Reading a minibinder's interface with SoxY

The starting design is a 68-residue minibinder that lays its first strand alongside a strand of its target, the sulfur oxidation protein SoxY from Pseudomonadota. All structures and outcomes here are model predictions, and none has been tested experimentally.

Target sequence: MKSKRRRFISASAAGLALLAVDRLHASPDRAQATLRAITRGAAPEEARVELDIPPLVENGNLVVLNVRVQSPMTANDFVKTIYIVAEGNPLPNVITAHFTPRSGKAALSTRVRLSESQRVWAIAETNKGTFFSGQASTIVTLAACTEER

Starting design: DDDDLDPGVVYALVERQDDDGEPVFEIAILAEPGARPTLAGPRAFIDDYRRYDPELRAALDRLARELQ

The predicted pose of the binder on its target:
Amino acid sequence: MKSKRRRFISASAAGLALLAVDRLHASPDRAQATLRAITRGAAPEEARVELDIPPLVENGNLVVLNVRVQSPMTANDFVKTIYIVAEGNPLPNVITAHFTPRSGKAALSTRVRLSESQRVWAIAETNKGTFFSGQASTIVTLAACTEER
Amino acid sequence: DDDDLDPGVVYALVERQDDDGEPVFEIAILAEPGARPTLAGPRAFIDDYRRYDPELRAALDRLARELQ
Repeated sequence: MKSKRRRFISASAAGLALLAVDRLHASPDRAQATLRAITRGAAPEEARVELDIPPLVENGNLVVLNVRVQSPMTANDFVKTIYIVAEGNPLPNVITAHFTPRSGKAALSTRVRLSESQRVWAIAETNKGTFFSGQASTIVTLAACTEER
Repeated sequence: DDDDLDPGVVYALVERQDDDGEPVFEIAILAEPGARPTLAGPRAFIDDYRRYDPELRAALDRLARELQ
């Protein structure tokens, strides 16, 4: 057992590796931690947010994304922030969009990079500190795009 | 709607991270029929946004200069 010095990864190291692997495979946990940090622990209501991404994309570097949030957009009641969270990205909070009551609407049309097939969240924060959410999933076929068309 | 300022246009301040993890800011402009009338142009939006959230002042000042 002492020859295991080079293997400080002995049985306990195998356990440590399993724990490290669990953390590496915790992309959903990282996304949940990101969502929790955004909402400061509040639970968003899954309502009012329409997130539209193509269900299948060939190029994950140029994914079209549209989001619209139901809101009066008045001084007393408006969406001040929309967060886009990609569960499978190394940095899940890929976009933060800031609004005023005079933005016209709580809406955004843009492009994002998605590193893999995943679920994407849109979180709307109001000026009252309330949160709404919507989600959409997409399949990304980067290797298939170069070979299949 | 009886407001004629800039109907059907949406403005937002968009924040991303570049490849180095540094924040990058831009003004997103979206044609959205039926949007509430808004301040005309991205400069007017920047000035309006400063009143609601001054924490991004440096980014807003930079964007305002770039619109010259």

Binder Leu13 and Glu15 pair backbone to backbone with target His98 and Thr96. The binder's first helix brings Asp48, Tyr49 and Tyr52 against the target stretch from His98 to Arg102, while its second strand lays Leu30 on target residues 107 to 109. Every change below is made in the binder, on the best design so far.

Problem. What does Glu15Arg do in the first strand?

Solution. It is predicted to destabilize the complex severely. Besides pairing with target Thr96, the glutamate packs against that residue and hydrogen-bonds to target His98. With arginine, no reliable binding arrangement emerges. A longer, positive side chain probably cannot replace the carboxylate as the histidine's partner.

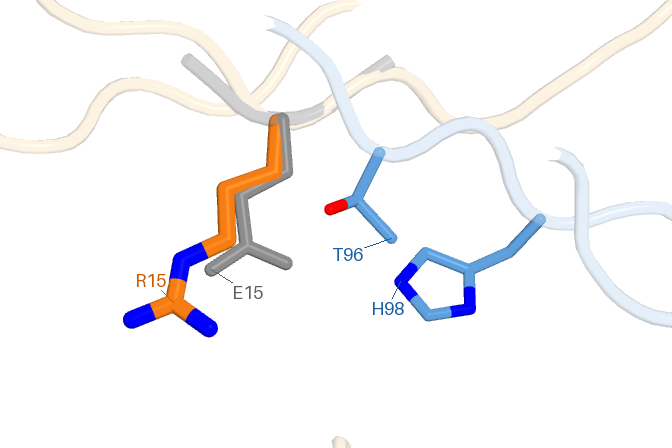
Glu15Arg beside target Thr96 and His98, with the old side chain in gray, the new one in orange and target residues in blue. The close-ups each come from a single predicted structure, whose polar contacts are dashed; some don't hold up in repeat predictions, and the text doesn't count them.

Problem. How does the helix respond to Phe45Gln/Tyr49Thr?

Solution. Predicted affinity decreases sharply, and the binder's placement becomes uncertain. Phe45 only grazes the target, but Tyr49 hydrogen-bonds to target His98 and covers His98, Phe99 and Thr100. Threonine may be too short to reach that surface, though losing the phenylalanine could also disturb the binder's own packing.

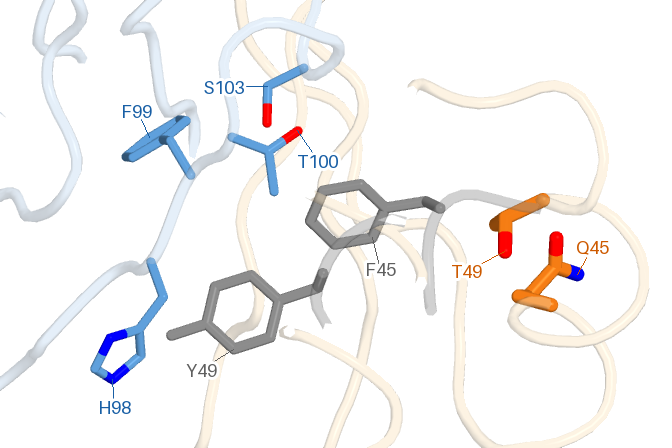
Phe45Gln/Tyr49Thr placed on the earlier design's pose, with target His98, Phe99, Thr100 and Ser103.

Problem. What follows from Glu32Trp, in a binder loop?

Solution. The change is predicted to be neutral. Glu32 forms salt bridges with target Arg68 and Lys105, whereas tryptophan simply rests against Lys105. The binder shifts, losing contacts from its Leu30 to target Ala107 and from its Tyr52 to target Thr100. The salt bridges appear dispensable, perhaps because water competes for such charges.

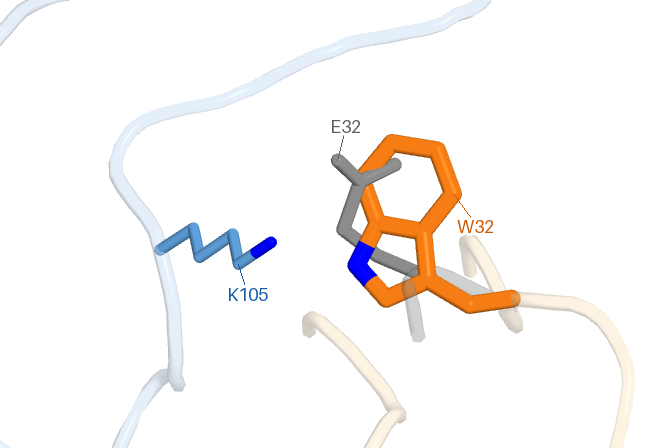
Glu32Trp near target Lys105, with the old binder overlaid on the new pose.

Problem. How does Asp48Met fare in the helix?

Solution. It underperforms in silico. The aspartate hydrogen-bonds to target Thr100 and lies against target Arg102, while methionine makes no lasting contact. Binder Tyr49 also loses touch with target Phe99. A nonpolar side chain seems poorly suited to this polar spot.

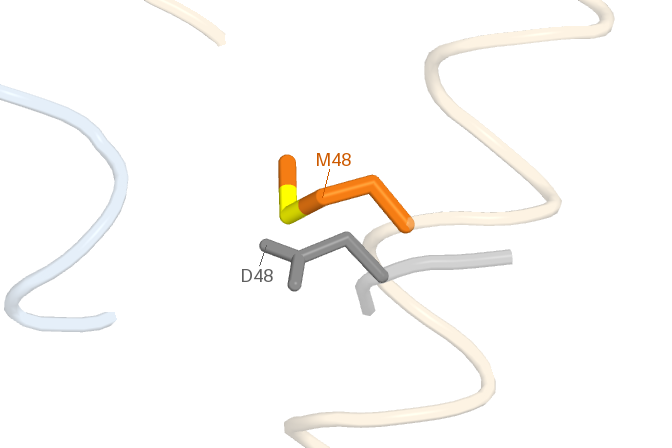
Asp48Met, with the old binder overlaid on the new pose and no target residue near enough to draw.

Problem. And Asp48Glu at the same position?

Solution. Predicted affinity is essentially unchanged. Glutamate keeps the hydrogen bond to target Thr100 and packs against both Thr100 and Arg102, so there is room for an extra carbon. The contact between binder Tyr49 and target Phe99 disappears here too, making it an unlikely explanation for methionine's result.

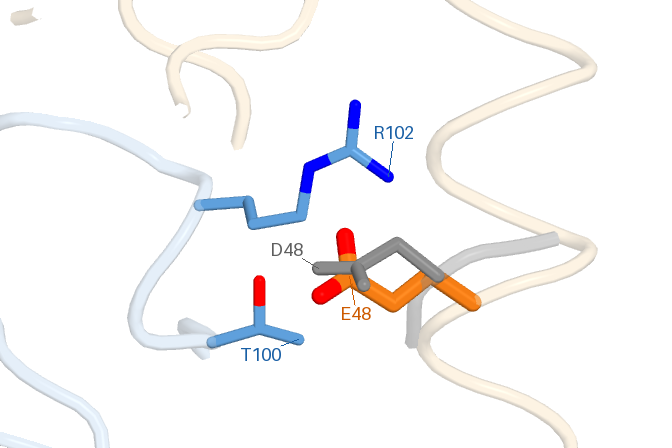
Asp48Glu with target Thr100 and Arg102.

Problem. What is the combined effect of Glu15Ser/Gln17Trp/Thr38Asn/Tyr49Ser?

Solution. The set is predicted to be strongly deleterious, leaving no dependable model of the complex. Gln17 and Thr38 only brush the target, but Glu15 and Tyr49 both hydrogen-bond to target His98. Shortening both to serine is a plausible cause, although the four changes cannot be separated.

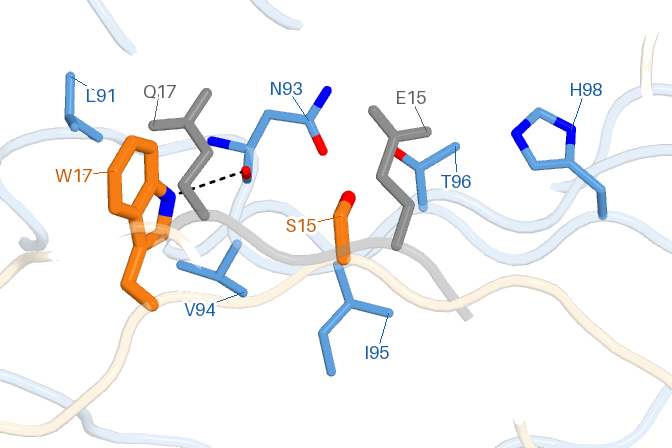
Glu15Ser and Gln17Trp with target Leu91, Asn93, Val94, Ile95, Thr96 and His98.

Problem. What happens with Gln17Phe/Tyr52Arg?

Solution. This pair is predicted to impair binding greatly. Position 17 stays at the fringe of the interface. In the helix, Tyr52 sits against target Phe78, Thr100 and Pro101, whereas arginine scarcely reaches the first two. The binder moves, and its Leu13 stops packing on target His98. That largely nonpolar patch probably prefers a ring to a flexible charge, though neither change is tested alone.

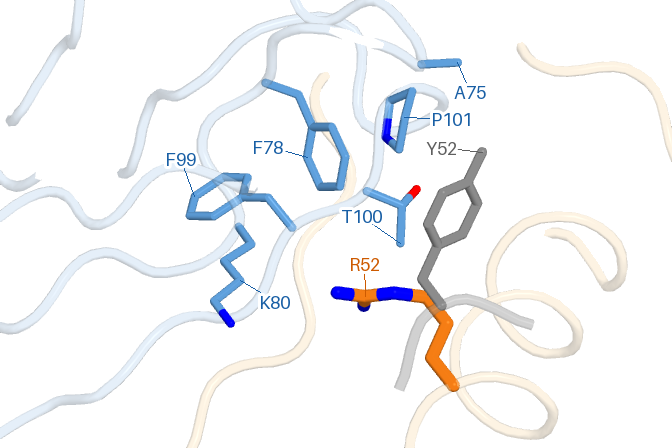
Tyr52Arg with target Ala75, Phe78, Lys80, Phe99, Thr100 and Pro101.

Problem. What does the shorter acid in Glu32Asp do?

Solution. It performs about as well as the best design so far in silico. Aspartate keeps the salt bridge to target Lys105 and gives up the one to Arg68. As with tryptophan, the Arg68 contact appears optional.

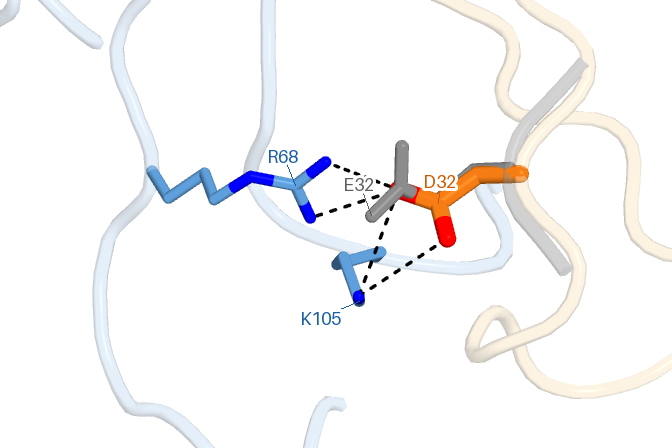
Glu32Asp near target Arg68 and Lys105, with the old binder overlaid on the new pose.

Problem. How does Arg16Phe/Ala35Ser affect the complex?

Solution. Its predicted stability hardly moves. Arg16, in the first strand, packs on target Ile95 and hydrogen-bonds to Thr110 and the backbone of Arg111; phenylalanine merely skims target Val94. Ala35 grazes target Lys105, and serine makes no persistent contact. The binder shifts and its Glu32 stops packing on Lys105. The contacts do not explain why these losses cost so little.

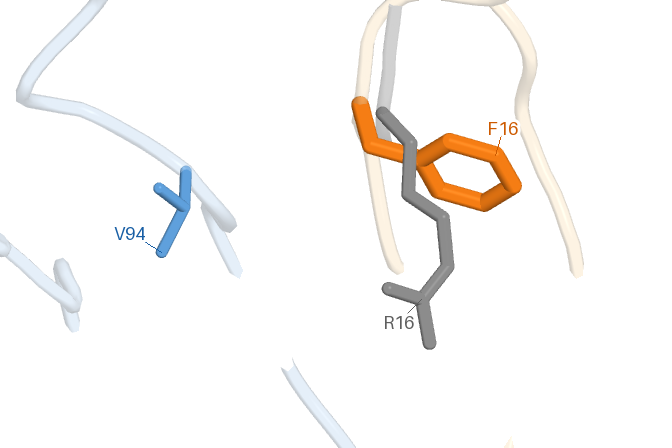
Arg16Phe near target Val94, with the old binder overlaid on the new pose.

Problem. What comes of removing a charge with Asp48Asn?

Solution. The change is predicted to be neutral. Asparagine hydrogen-bonds to target Thr100 and packs against Thr100 and Arg102, although the binder shifts and its Tyr49 again leaves target Phe99. Taken together, aspartate, glutamate, asparagine and methionine suggest that hydrogen bonding matters more here than negative charge.

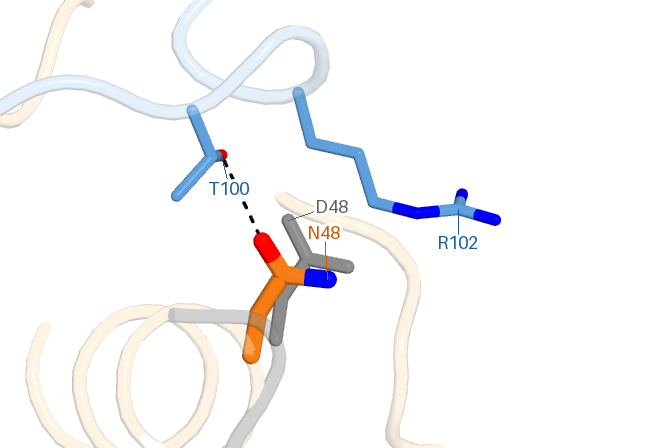
Asp48Asn with target Thr100 and Arg102.

Problem. What does Leu39Glu do in a binder loop?

Solution. It is predicted to improve binding, and this becomes the best design so far. Leucine lies against target Arg102, yet glutamate has no stable contact. Binder Val10 gains a contact with target Phe99 as binder Tyr49 loses one. A negative charge near the arginine might help at a distance, but the contacts do not settle the reason.

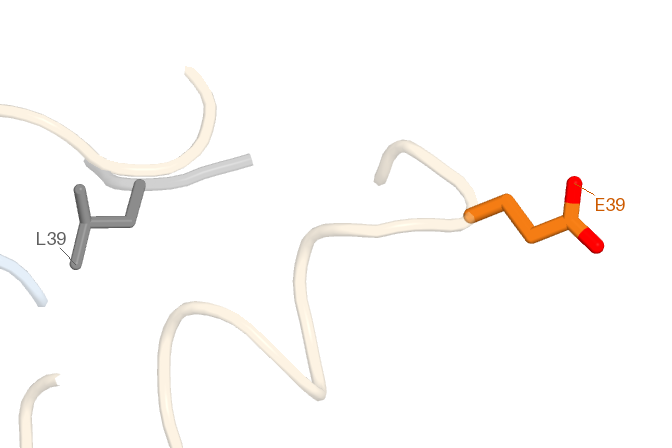
Leu39Glu, with the old binder overlaid on the new pose and no target residue near enough to draw.

Problem. With Glu39 in place, how does Asp1Ser/Leu56Phe compare?

Solution. Predicted affinity increases, and both changes are kept. Position 1 makes no lasting target contact in either form. At loop position 56, both leucine and phenylalanine pack on target His98. An aromatic ring may fit the histidine better, but a contribution from Ser1 cannot be excluded.

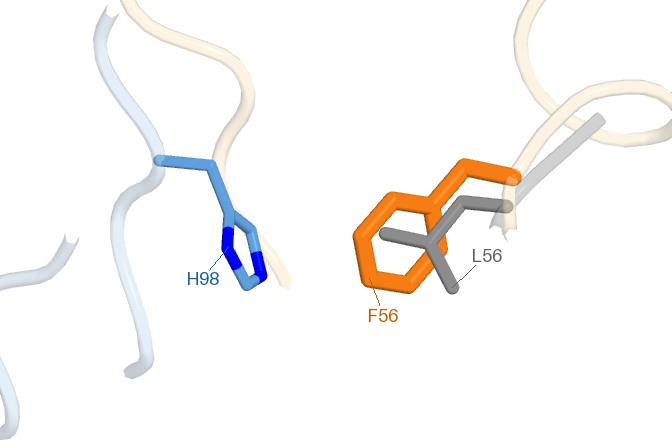
Leu56Phe with target His98.

Problem. What results from Val10Asn/Leu13Val/Ala28Glu/Phe56Leu?

Solution. The design underperforms badly in silico and has no trustworthy docked position. Val10 lies against target Lys105, Ala28 is just within reach of target Leu108, and Leu13 and Phe56 both pack on target His98. Trimming two of the histidine's neighbors could be responsible. Earlier designs dock with Leu56, however, so that reversal alone is unlikely to explain so much.

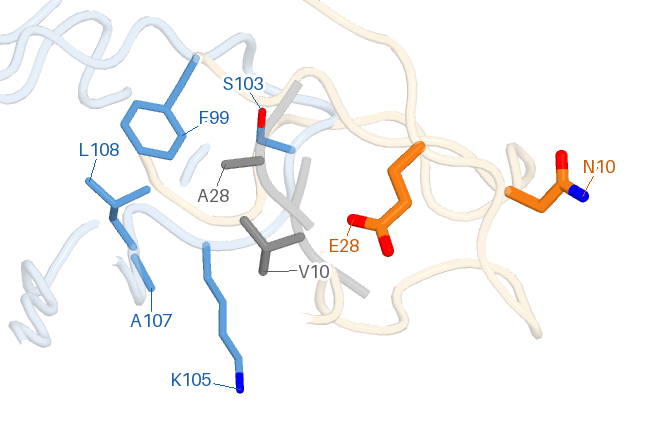
Val10Asn and Ala28Glu placed on the earlier design's pose, with target Phe99, Ser103, Lys105, Ala107 and Leu108.

Problem. What does Arg16Met do on its own?

Solution. Predicted affinity stays about level. Arginine's hydrogen bonds to target Thr110 and Arg111 vanish, and methionine only brushes target Val94 and Ile95. Binder Tyr11 gains a backbone pairing with target Ser103, while binder Leu30 leaves target Leu108. Together with the phenylalanine design, this suggests that Arg16 matters less than its contacts imply.

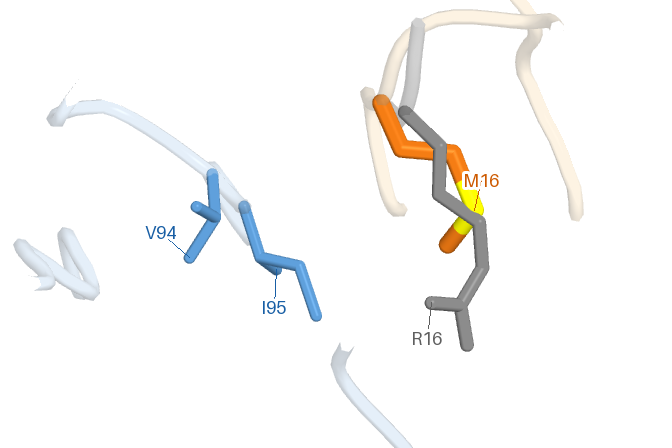
Arg16Met near target Val94 and Ile95, with the old binder overlaid on the new pose.

Problem. How does the second strand take Leu30Glu?

Solution. The change is predicted to stabilize the complex and is carried forward. Leucine packs on target Ala107 and Leu108, whereas glutamate only grazes Ser109. Binder Tyr11 gains the backbone pairing with target Ser103, but that also appears with the neutral Arg16Met. The contacts therefore leave this gain unexplained.

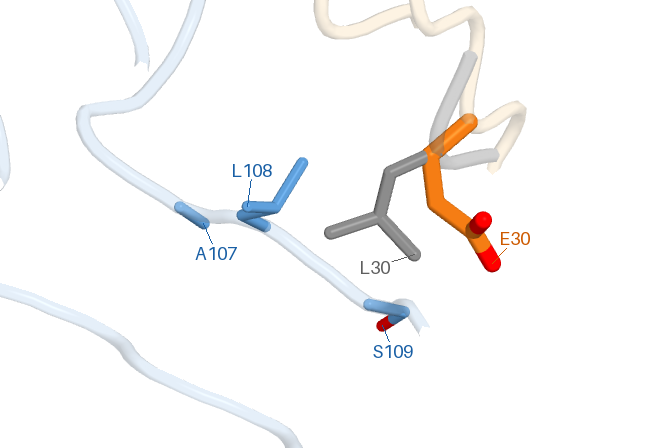
Leu30Glu with target Ala107, Leu108 and Ser109.

Problem. What is the effect of Leu13Lys/Glu15Leu/Glu30Ile/Tyr52Phe?

Solution. Predicted affinity decreases steeply, and the binder has no well-defined placement. The changes put a charge where Leu13 packs on target His98, remove Glu15's hydrogen-bonding group and undo the gain at position 30. They also delete the hydroxyl of Tyr52, which in the best design so far hydrogen-bonds to the backbone of target Ala75. Disturbing the His98 contacts is a likely cause, but no change is isolated.

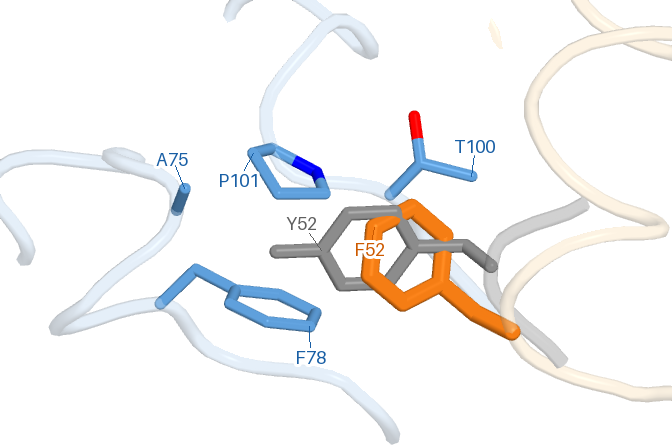
Tyr52Phe placed on the earlier design's pose, with target Ala75, Phe78, Thr100 and Pro101.

Problem. How does Leu5Phe/Val10Thr/Tyr49Met/Asp53His fare?

Solution. It outperforms the best design so far in silico, and all four changes are kept. Asp53 has no regular target contact, but histidine in this loop hydrogen-bonds to the backbones of target Lys80 and Phe99 and packs on Lys80 and His98. Thr10 trades valine's packing on target Lys105 for a hydrogen bond to its backbone. Met49 covers target His98 and Thr100 as tyrosine does, so a ring is not required there.

Phe5 still lies against target Arg102 but loses leucine's backbone pairing with it. Around that arginine, binder Asp3 exchanges a backbone hydrogen bond for packing, Asp48 loses a packing contact, and Arg51 no longer holds a like charge close by. Binder Tyr52 also regains its contact with target Thr100. The new hydrogen bonds and reduced repulsion may all help, but the credit belongs to the set.

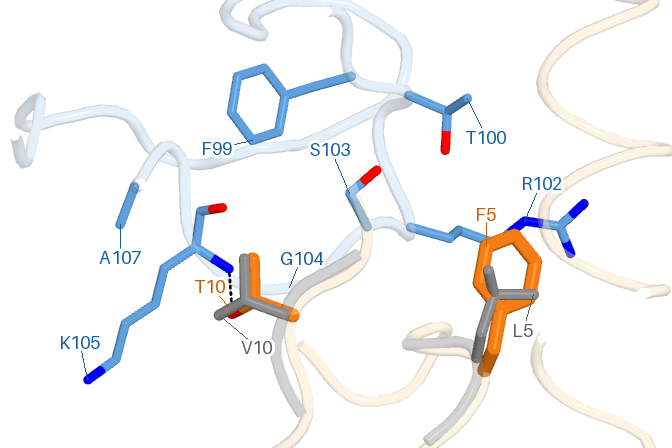
Val10Thr and Leu5Phe with target Phe99, Thr100, Arg102, Ser103, Gly104, Lys105 and Ala107.

This design is the best overall. It carries Asp1Ser/Leu5Phe/Val10Thr/Leu30Glu/Leu39Glu/Tyr49Met/Asp53His/Leu56Phe, has a confidently modelled interface and is predicted to bind far better than the starting design.

Final design: SDDDFDPGVTYALVERQDDDGEPVFEIAIEAEPGARPTEAGPRAFIDDMRRYHPEFRAALDRLARELQ

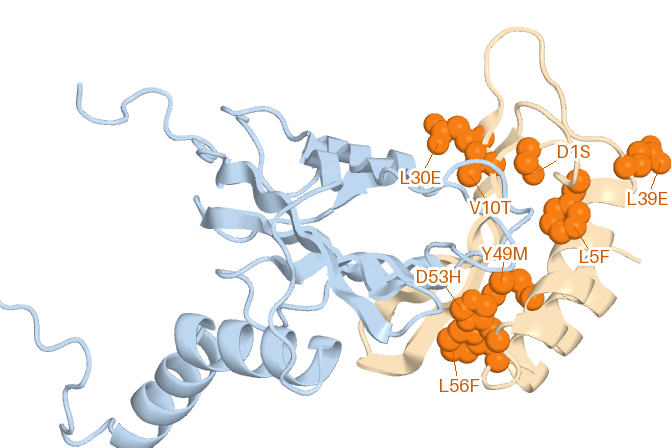
The final complex, with the target in pale blue, the binder in pale orange and side chains that differ from the start as orange spheres.

The predictions favor a binder that pairs its strand with target Thr96, His98 and Ser103 and surrounds His98 with side chains. Here that means an acid at binder position 15, leucine at 13, a long or aromatic residue at 49, histidine at 53 and phenylalanine at 56. They also favor tyrosine at binder position 52 against target Phe78 and Pro101, and a hydrogen-bonding side chain at 48 for target Thr100. Apart from positions 15 and 48, these side-chain preferences rest on combined changes.

At the margins, glutamate is predicted to serve better than leucine at binder positions 30 and 39, while 16 and 32 tolerate varied chemistry. The predictions argue against arginine at 15 and methionine at 48 and, less certainly, against short side chains at 49, a charge at 52, or replacing Leu13 with valine or lysine.